# Minibinder changes against a Marinobacter sulfurtransferase

The target is a sulfurtransferase from an unclassified Marinobacter; the chain shown may be one domain of it.

Target sequence: MRLLLTALLMTFGLSFYASAEEALSLTPQETYDLVQKQGDQILFVDVRDPVEIMFIGFTDTVDKNLPFKLADRTNFLADKGRFAMKTNPDFAAGVEQALKDKGLTKDALIITMCRSGSSRGKPSAEYLLERGFSNVKYIDHGFQGSSAKEGKKAGMRIVNGWQNEGLPWSMTLNPEKIYRP

Starting design, a 74-residue minibinder: MIDLDLTDEEYQEQMSELFEILQDVKENGGDLDKPTLDNMEKYVDLFDKYEGADKEIIKIIRKIIKEERERLKQ

The two are predicted to dock like this:
């Protein structure tokens, strides 16, 4: 009895394996500079809840406020004294519409900004990347900044967000850009 | 201008989000600068006038705002 041991090696092209190593975040200053130079080719989105923006402030440098998470008035967390937050089911569709309104495609650079960068900024960028938007980044430290992670000031509430980089913002909201369901 | 002709549900939502922001800042960092704290306090003053306002939550919010103002002086 003779077994024919034939290993058929099928190779289908080379994988594109270098593209995932680019940093996912931008600083507030890098974002501002990009928008000044190439703003008509970029979609810059504030992904905070519009009620949150009402309390904290807004930059007119963004194209649109499109919340990634919204307060869920059907789910009150009695132990926290507040509503739960839920993912906005219209988020990706809203981003796609904002691209269309600006004459852009899903290949355009999209930059998301949240309050501090980590809780909604990065997750909103990853959410869009999973849904066919090919070039998404988020703003490190967001609008308000975050705590220092290292150094002599580790654990201190050092501000490196949009507000504290001296970039333009105000308490006056732009009603053409603020999310309305 | 701040307009608080709110329904009970809108009041509860806005108080809840303000409380969430202040809890997050206290626990996870991020400075609230003076213009933001001034704006938040204006809203708290208006919420305090709302019939049915939760006075215990308002006291907590005012305490957090005061603590954040003291932090800015450091």
């Amino acid at each position: 009895m003779r077994l024919l041991l034939t290993a058929l090696l099928m190779t289908f092209g080379l994988s594109f394996y270098a593209s995932a190593e680019e940093a996912l975040s931008l600083t507030p200053q890098e974002t501002y500079d990009l928008v000044q130079k190439q703003g008509d080719q970029i979609l810059f989105v504030d992904v905070r809840d519009p009620v949150e923006i009402m309390f904290i402030g807004f930059t007119d440098t963004v194209d649109k406020n499109l919340p990634f998470k919204l307060a869920d008035r059907t789910n009150f967390l009695a132990d926290k004294g507040r509503f739960a937050m839920k993912t906005n089911p219209d988020f990706a569709a809203g981003v796609e519409q904002a691209l269309k309104d600006k004459g852009l495609t899903k290949d355009a650079l999209i930059i998301t900004m949240c309050r501090s960068g980590s809780s909604r900024g990065k997750p909103s960028a990853e959410y869009l990347l999973e849904r066919g938007f090919s070039n998404v980044k988020y703003i490190d430290h967001g609008f308000q900044g975050s705590s220092a992670k290292e150094g002599k000031k580790a654990g201190m509430r050092i501000v490196n967000g949009w507000q504290n980089e001296g970039l333009p913002w105000s308490m006056t909201l732009n009603p053409e850009k603020i999310y309305r369901p | 201008m701040i307009d608080l002709d709110l329904t009970d549900e809108e009041y509860q939502e806005q108080m809840s989000e303000l409380f969430e922001i202040l809890q997050d800042v206290k626990e996870n960092g991020g400075d609230l600068d003076k213009p933001t704290l001034d704006n938040m306090e204006k809203y708290v003053d208006l919420f305090d006038k709302y019939e049915g306002a939760d006075k215990e939550i308002i006291k907590i919010i005012r305490k957090i705002i005061k603590e954040e103002r003291e932090r800015l002086k450091q």

Every structure here is computed, and each verdict on binding reflects how favorably a structure prediction model judged that mutant's interface; nothing was measured in a laboratory.

## Helices 1 and 2 around F55

The change was Y to K at position 43, in the binder's helix 2. This mutant was much less likely to bind, by the model, than the starting design, which stayed the current lead. Y43 had rested against the target's M54 and F55. With K43 the model could not settle on a reliable arrangement, so no new contacts can be read. A likely reason is that lysine put a positive charge where an aromatic ring had met two hydrophobic side chains.

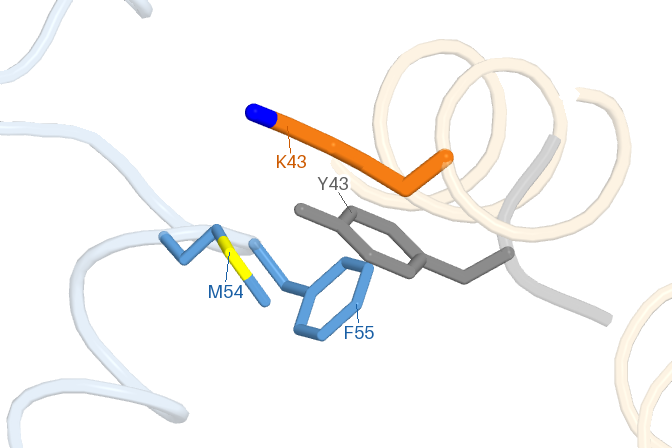
Y43K beside the target's M54 and F55, with the old side chain in gray, the new one in orange and the target's residues in blue. In every panel, a dashed line is a polar contact in that particular model; some don't hold up in repeat predictions, and the text doesn't count them.

Next came S to R at position 16, in helix 1. By the model, the mutant was much less likely to bind than the current lead, and it was dropped. S16 was a small residue lying against the target's R82 and F83, and its side chain hydrogen-bonded to the backbone of F83. The predicted pose of the R16 mutant was too uncertain to interpret. Arginine is far larger than serine and would have brought a second positive charge close to R82, which probably counted against it.

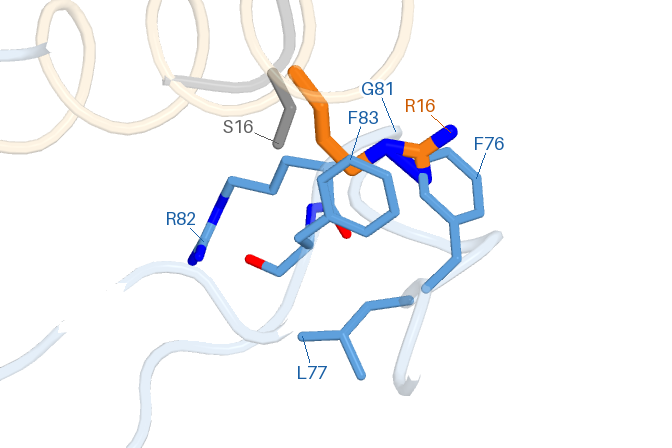
S16R laid onto the earlier design's pose, near the target's R82 and F83.

At position 35, at the start of helix 2, P was changed to W. The model rated this mutant much less likely to bind, and the current lead did not change. P35 had only grazed the target's W169 and M171, so there was little contact to lose. No trustworthy pose came back for W35. Tryptophan's bulk may simply have been too much for this spot.

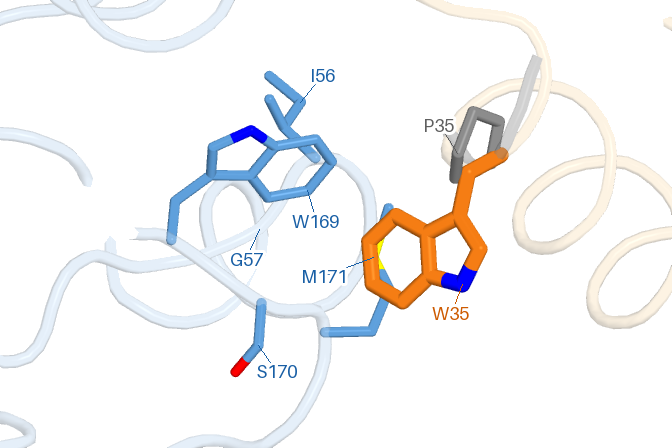
P35W laid onto the earlier design's pose, near the target's W169 and M171.

In helix 1, I was changed to T at position 21. Much less likely to bind, by the model, this mutant also left the current lead in place. I21 had sat against the target's E52, F55 and I56, a largely hydrophobic contact. The T21 interface was not predicted with confidence. Threonine is smaller and more polar than isoleucine, so it probably offered F55 and I56 a poorer surface.

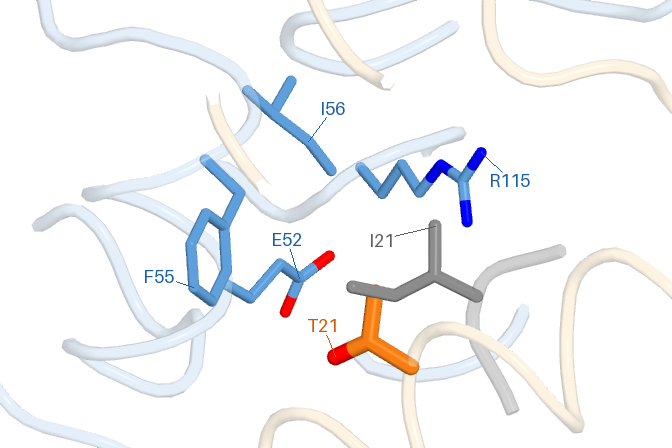
I21T beside the target's E52, F55 and I56.

## Helix 3 and the first loop, near R157

In helix 3, R was changed to E at position 71. The mutant was much less likely to bind, by the model, and was not kept. R71 had lain along the target's R157 even though both are positively charged. On charge alone, glutamate should have suited R157 better, yet the model lost confidence in the whole pose. The contacts do not explain this. They show only that R71 was already in contact with R157, while the nearby E68 of the binder formed a salt bridge with it.

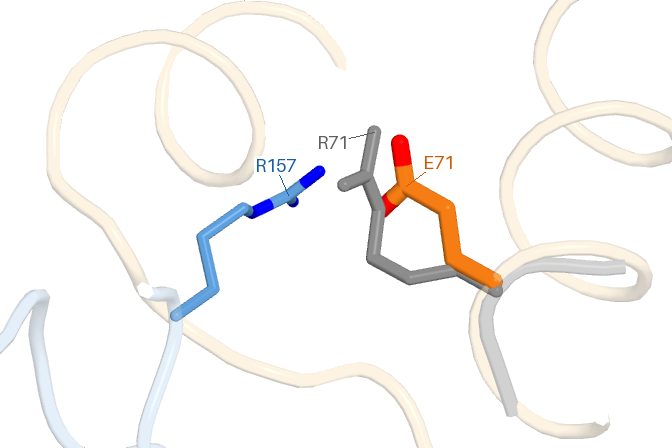
R71E laid onto the earlier design's pose, beside the target's R157.

The change at position 29 was G to N, in the loop between helices 1 and 2. By the model, it made the binder much less likely to bind, so the current lead stood. G29 had come only lightly near the target's S147 and R157. For N29 there was no dependable pose to compare. Glycine has no side chain, and the added bulk of asparagine may have been hard to fit so close to the target.

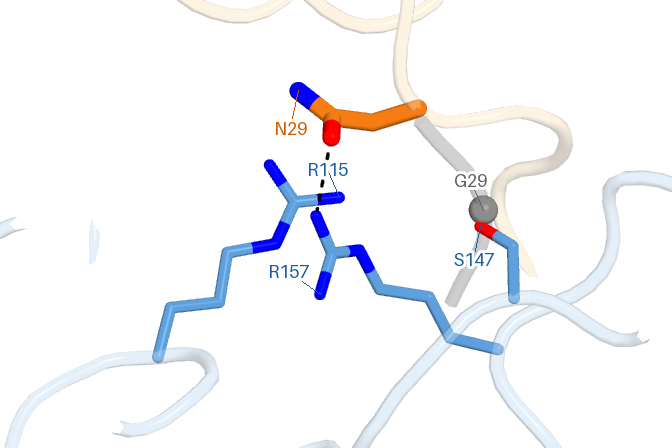
G29N near the target's S147 and R157.

One residue along the same loop, G was changed to I at position 30. This mutant was less likely to bind, by the model, though the drop was smaller than for G29N. G30 had skirted a stretch of the target from Q144 to S147, as well as R157, without firm contact. Again the new pose was not reliable enough to read. Isoleucine is bulky, and crowding is the simplest inference.

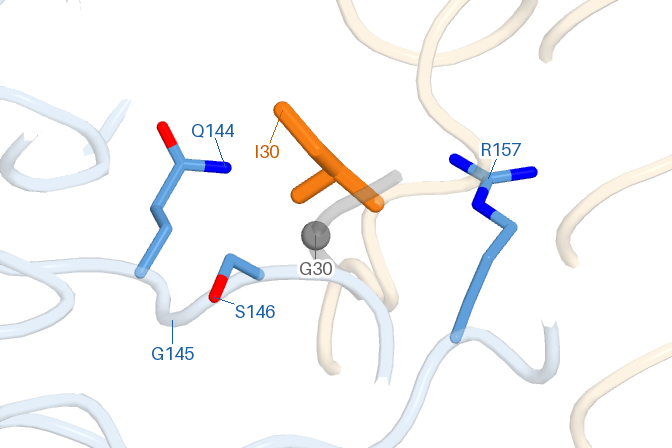
G30I laid onto the earlier design's pose, near the target's Q144, G145, S146 and R157.

## Helix 1 from R73 to D49

Near the start of helix 1, E was changed to M at position 9. The mutant was much less likely to bind, by the model, and the current lead remained the starting design. E9 had been only loosely in touch with the target's R73. M9 gave no confident placement. Methionine removed a negative charge from the neighborhood of a positive one, which may have contributed, although the weak original contact makes so large a drop hard to account for.

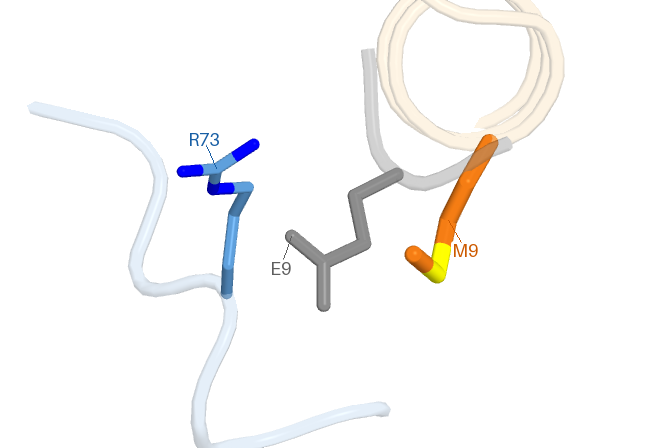
E9M laid onto the earlier design's pose, near the target's R73.

Also in helix 1, E was changed to M at position 17. By the model, this mutant was much more likely to bind, and it became the current lead, with M17 carried forward. E17 had touched the target's D49, V51 and A71, and its side chain hydrogen-bonded to the backbone of E52, but it also held a negative charge close to that of D49. M17 gave up the hydrogen bond and the A71 contact, kept D49 and V51, and added E52, F55 and M85. Elsewhere, the backbone of N28 gained a hydrogen bond with the backbone of S147. Removing the like charge and offering a hydrophobic side chain to V51, F55 and M85 probably both helped.

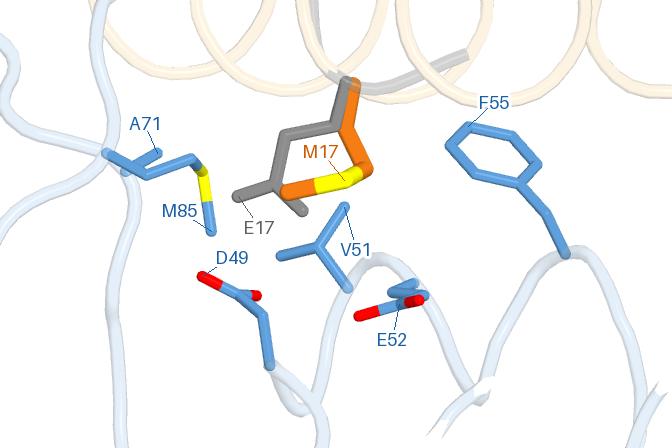
E17M beside the target's D49, V51, E52, F55, A71 and M85.

## Positions 43 and 17, either side of F55

With M17 in place, Y was changed to W at position 43. The mutant was less likely to bind than the current lead, by the model, and was set aside. W43 still rested on the target's M54 and F55, just as Y43 had. The listed contacts therefore do not explain the drop; tryptophan's larger size is one possible cause.

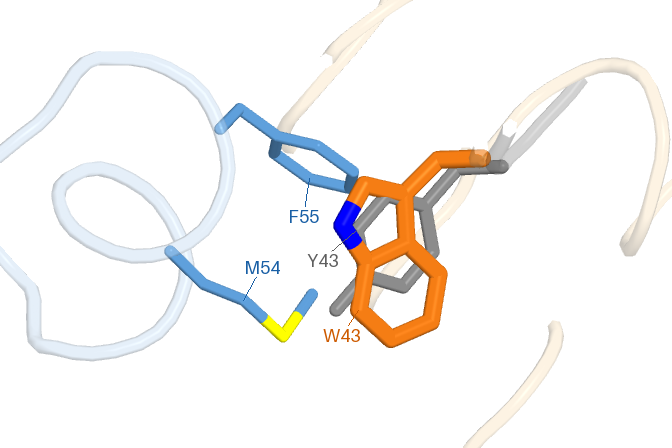
Y43W beside the target's M54 and F55.

The change from M to N at position 17 was tried on the current lead. It was much less likely to bind, by the model, so M17 stayed. M17 had been in contact with the target's D49, V51, E52, F55 and M85, and N17 had no confident pose to set against that. Asparagine is shorter and polar, a poor replacement for a side chain surrounded largely by hydrophobic neighbors.

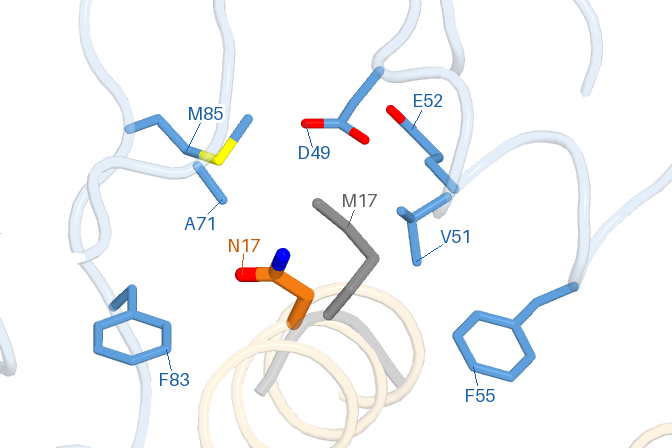
M17N laid onto the earlier design's pose, near the target's D49, V51, E52, F55 and M85.

At position 43, Y was changed to F. By the model this mutant was much less likely to bind, and the current lead kept its tyrosine. The only chemical difference is the ring's hydroxyl group, and Y43 was recorded as touching M54 and F55 without any hydrogen bond to the target. F43 came back without a confident pose, so the contacts cannot say what the hydroxyl was doing.

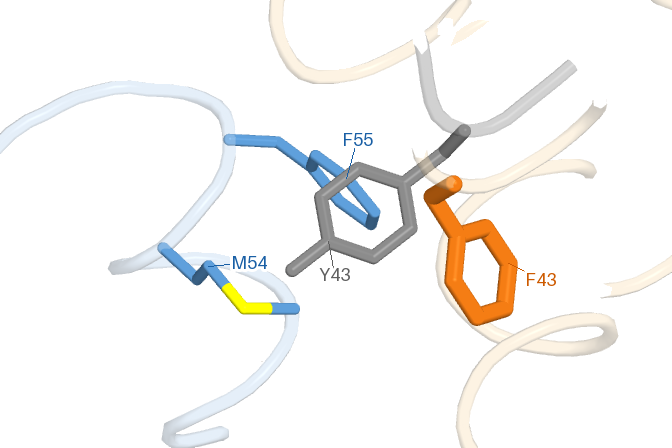
Y43F beside the target's M54 and F55.

## K80 and R82, and the edge at W169

In helix 1, Q was changed to N at position 23. The mutant was much less likely to bind, by the model, and Q23 was retained. The side chain of Q23 had made two hydrogen bonds, one to the backbone of the target's K80 and one to R82. N23 came near both residues but made neither bond, and S16 of the binder lost its contact with R82. Asparagine carries the same amide group on a shorter side chain, so it probably could not reach.

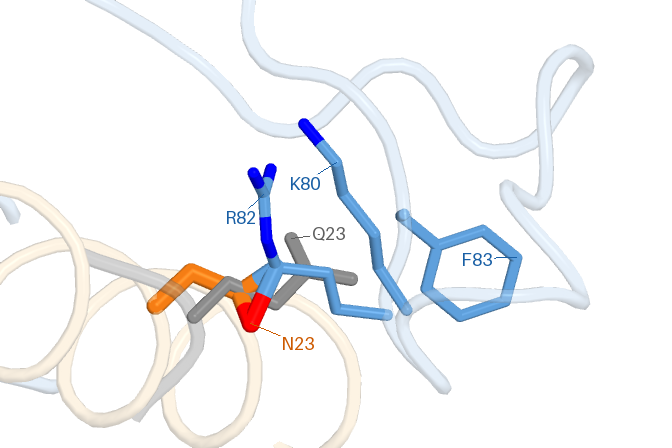
Q23N, with the old binder laid onto the new pose, near the target's K80 and R82.

At the start of helix 2, P was changed to S at position 35. This mutant was more likely to bind, by the model, and became the current lead, now carrying both M17 and S35. P35 had been resting on the target's W169; S35 only brushed W169 and M171. Nearby, the backbone of D31 gained a hydrogen bond to N164, but lost one with the backbone of Q144, and D31 no longer lay against N164. This mixed exchange does not clearly explain the gain. Serine's small size may have suited the spot, which would also fit the poor result for the much larger W35.

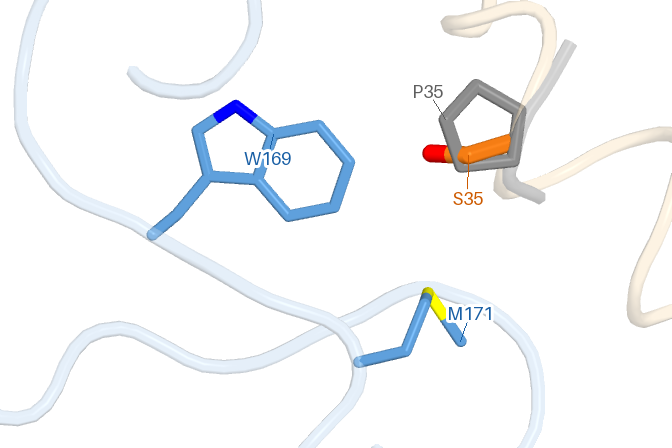
P35S near the target's W169 and M171.

## Helix 2 at M54, and helix 1 opposite

The change from Y to W at position 43 was made again, now with S35 present. It was less likely to bind than the current lead, by the model, as it had been before S35 was added. W43 once more kept the contacts with the target's M54 and F55. The new background did not alter the preference for tyrosine, and the contacts still gave no reason for it.

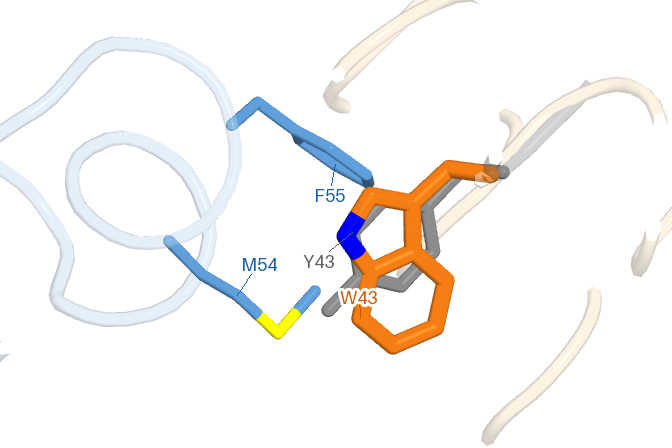
Y43W, in the design carrying S35, beside the target's M54 and F55.

At position 17, M was changed to L. By the model, the mutant was much less likely to bind, and M17 stayed in the current lead. Leucine is hydrophobic too, so loss of that character cannot be the cause. No reliable pose showed which of M17's contacts were lost. Leucine is shorter and branched, and that difference in shape may have mattered here.

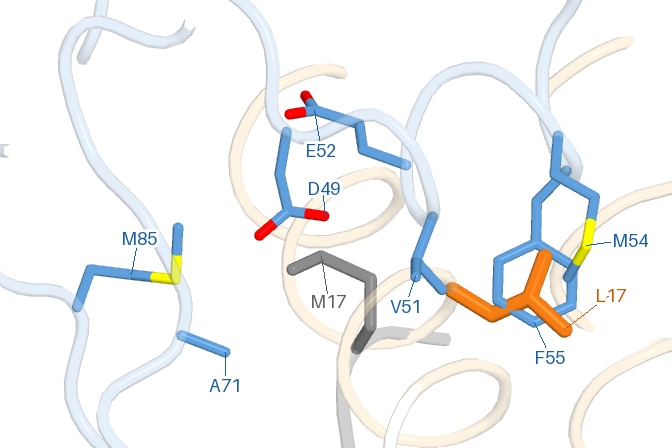
M17L laid onto the earlier design's pose, near the target's D49, V51, E52, F55 and M85.

In helix 2, Y was changed to N at position 43. The mutant was much less likely to bind, by the model, and was not carried forward. Y43 had covered part of the target's M54 and F55, and N43 left the pose unresolved. Asparagine is small, polar and has no ring, so it probably made a weak partner for these two hydrophobic residues.

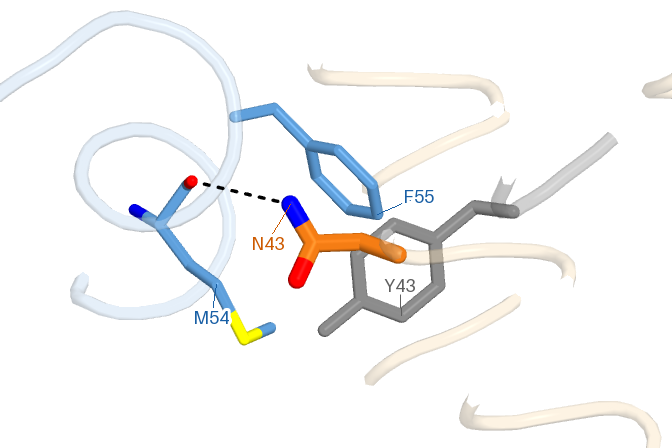
Y43N beside the target's M54 and F55.

## The loop at Q144

In the loop before helix 2, L was changed to E at position 32. This mutant was less likely to bind, by the model, and the current lead kept L32. L32 had lain against the target's Q144, while E32 moved to Q163. Elsewhere, D24 gained a salt bridge with R157 and N28 gained hydrogen bonds to S147 and R157, but F19 lost G81, I21 lost E52 and Q23 lost its bond to R82. The losses along helix 1 may have outweighed the gains.

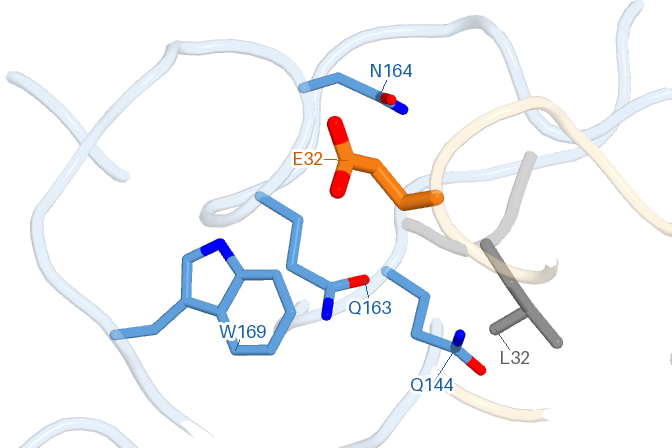
L32E near the target's Q144 and Q163.

## The final design

The best design overall carried two changes from the start, E17M and P35S, and was much more likely to bind than the starting design, by the model.

Final design: MIDLDLTDEEYQEQMSMLFEILQDVKENGGDLDKSTLDNMEKYVDLFDKYEGADKEIIKIIRKIIKEERERLKQ

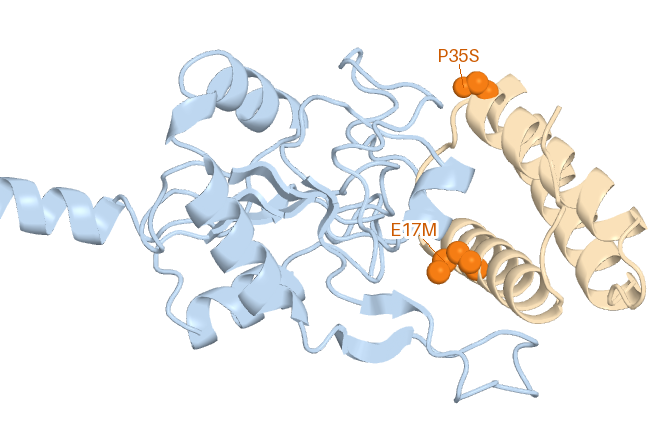
The whole final complex, with the target in pale blue, the binder in pale orange and the side chains that differ from the start as orange spheres.

## What this target wants from a binder

The predictions favored a hydrophobic center around the target's V51, F55 and M85, met from helix 1 by M17 and I21. At position 17, methionine did better than glutamate, asparagine and even leucine, so being hydrophobic was not enough. At position 43, facing M54 and F55, tyrosine did better than lysine, asparagine, phenylalanine and tryptophan; an aromatic ring alone did not satisfy the model, for reasons the contacts leave open.

Around that center, the predictions favored keeping S16 small beside R82 and F83, and keeping Q23 long enough to bond with K80 and R82. Acidic residues suited the target's arginines: in the final model E9 paired with R73, E20 and D24 with R115, and E68 with R157. Only E9 among these was tested by a change, and R71E warned that adding negative charge near R157 was no sure gain.

In the loop, the predictions favored glycine at 29 and 30 and leucine at 32. At position 35, small serine did better than proline, and bulky tryptophan did badly. The main things to avoid were bulk at the tight spots, a negative charge facing D49, and polar replacements at the hydrophobic center.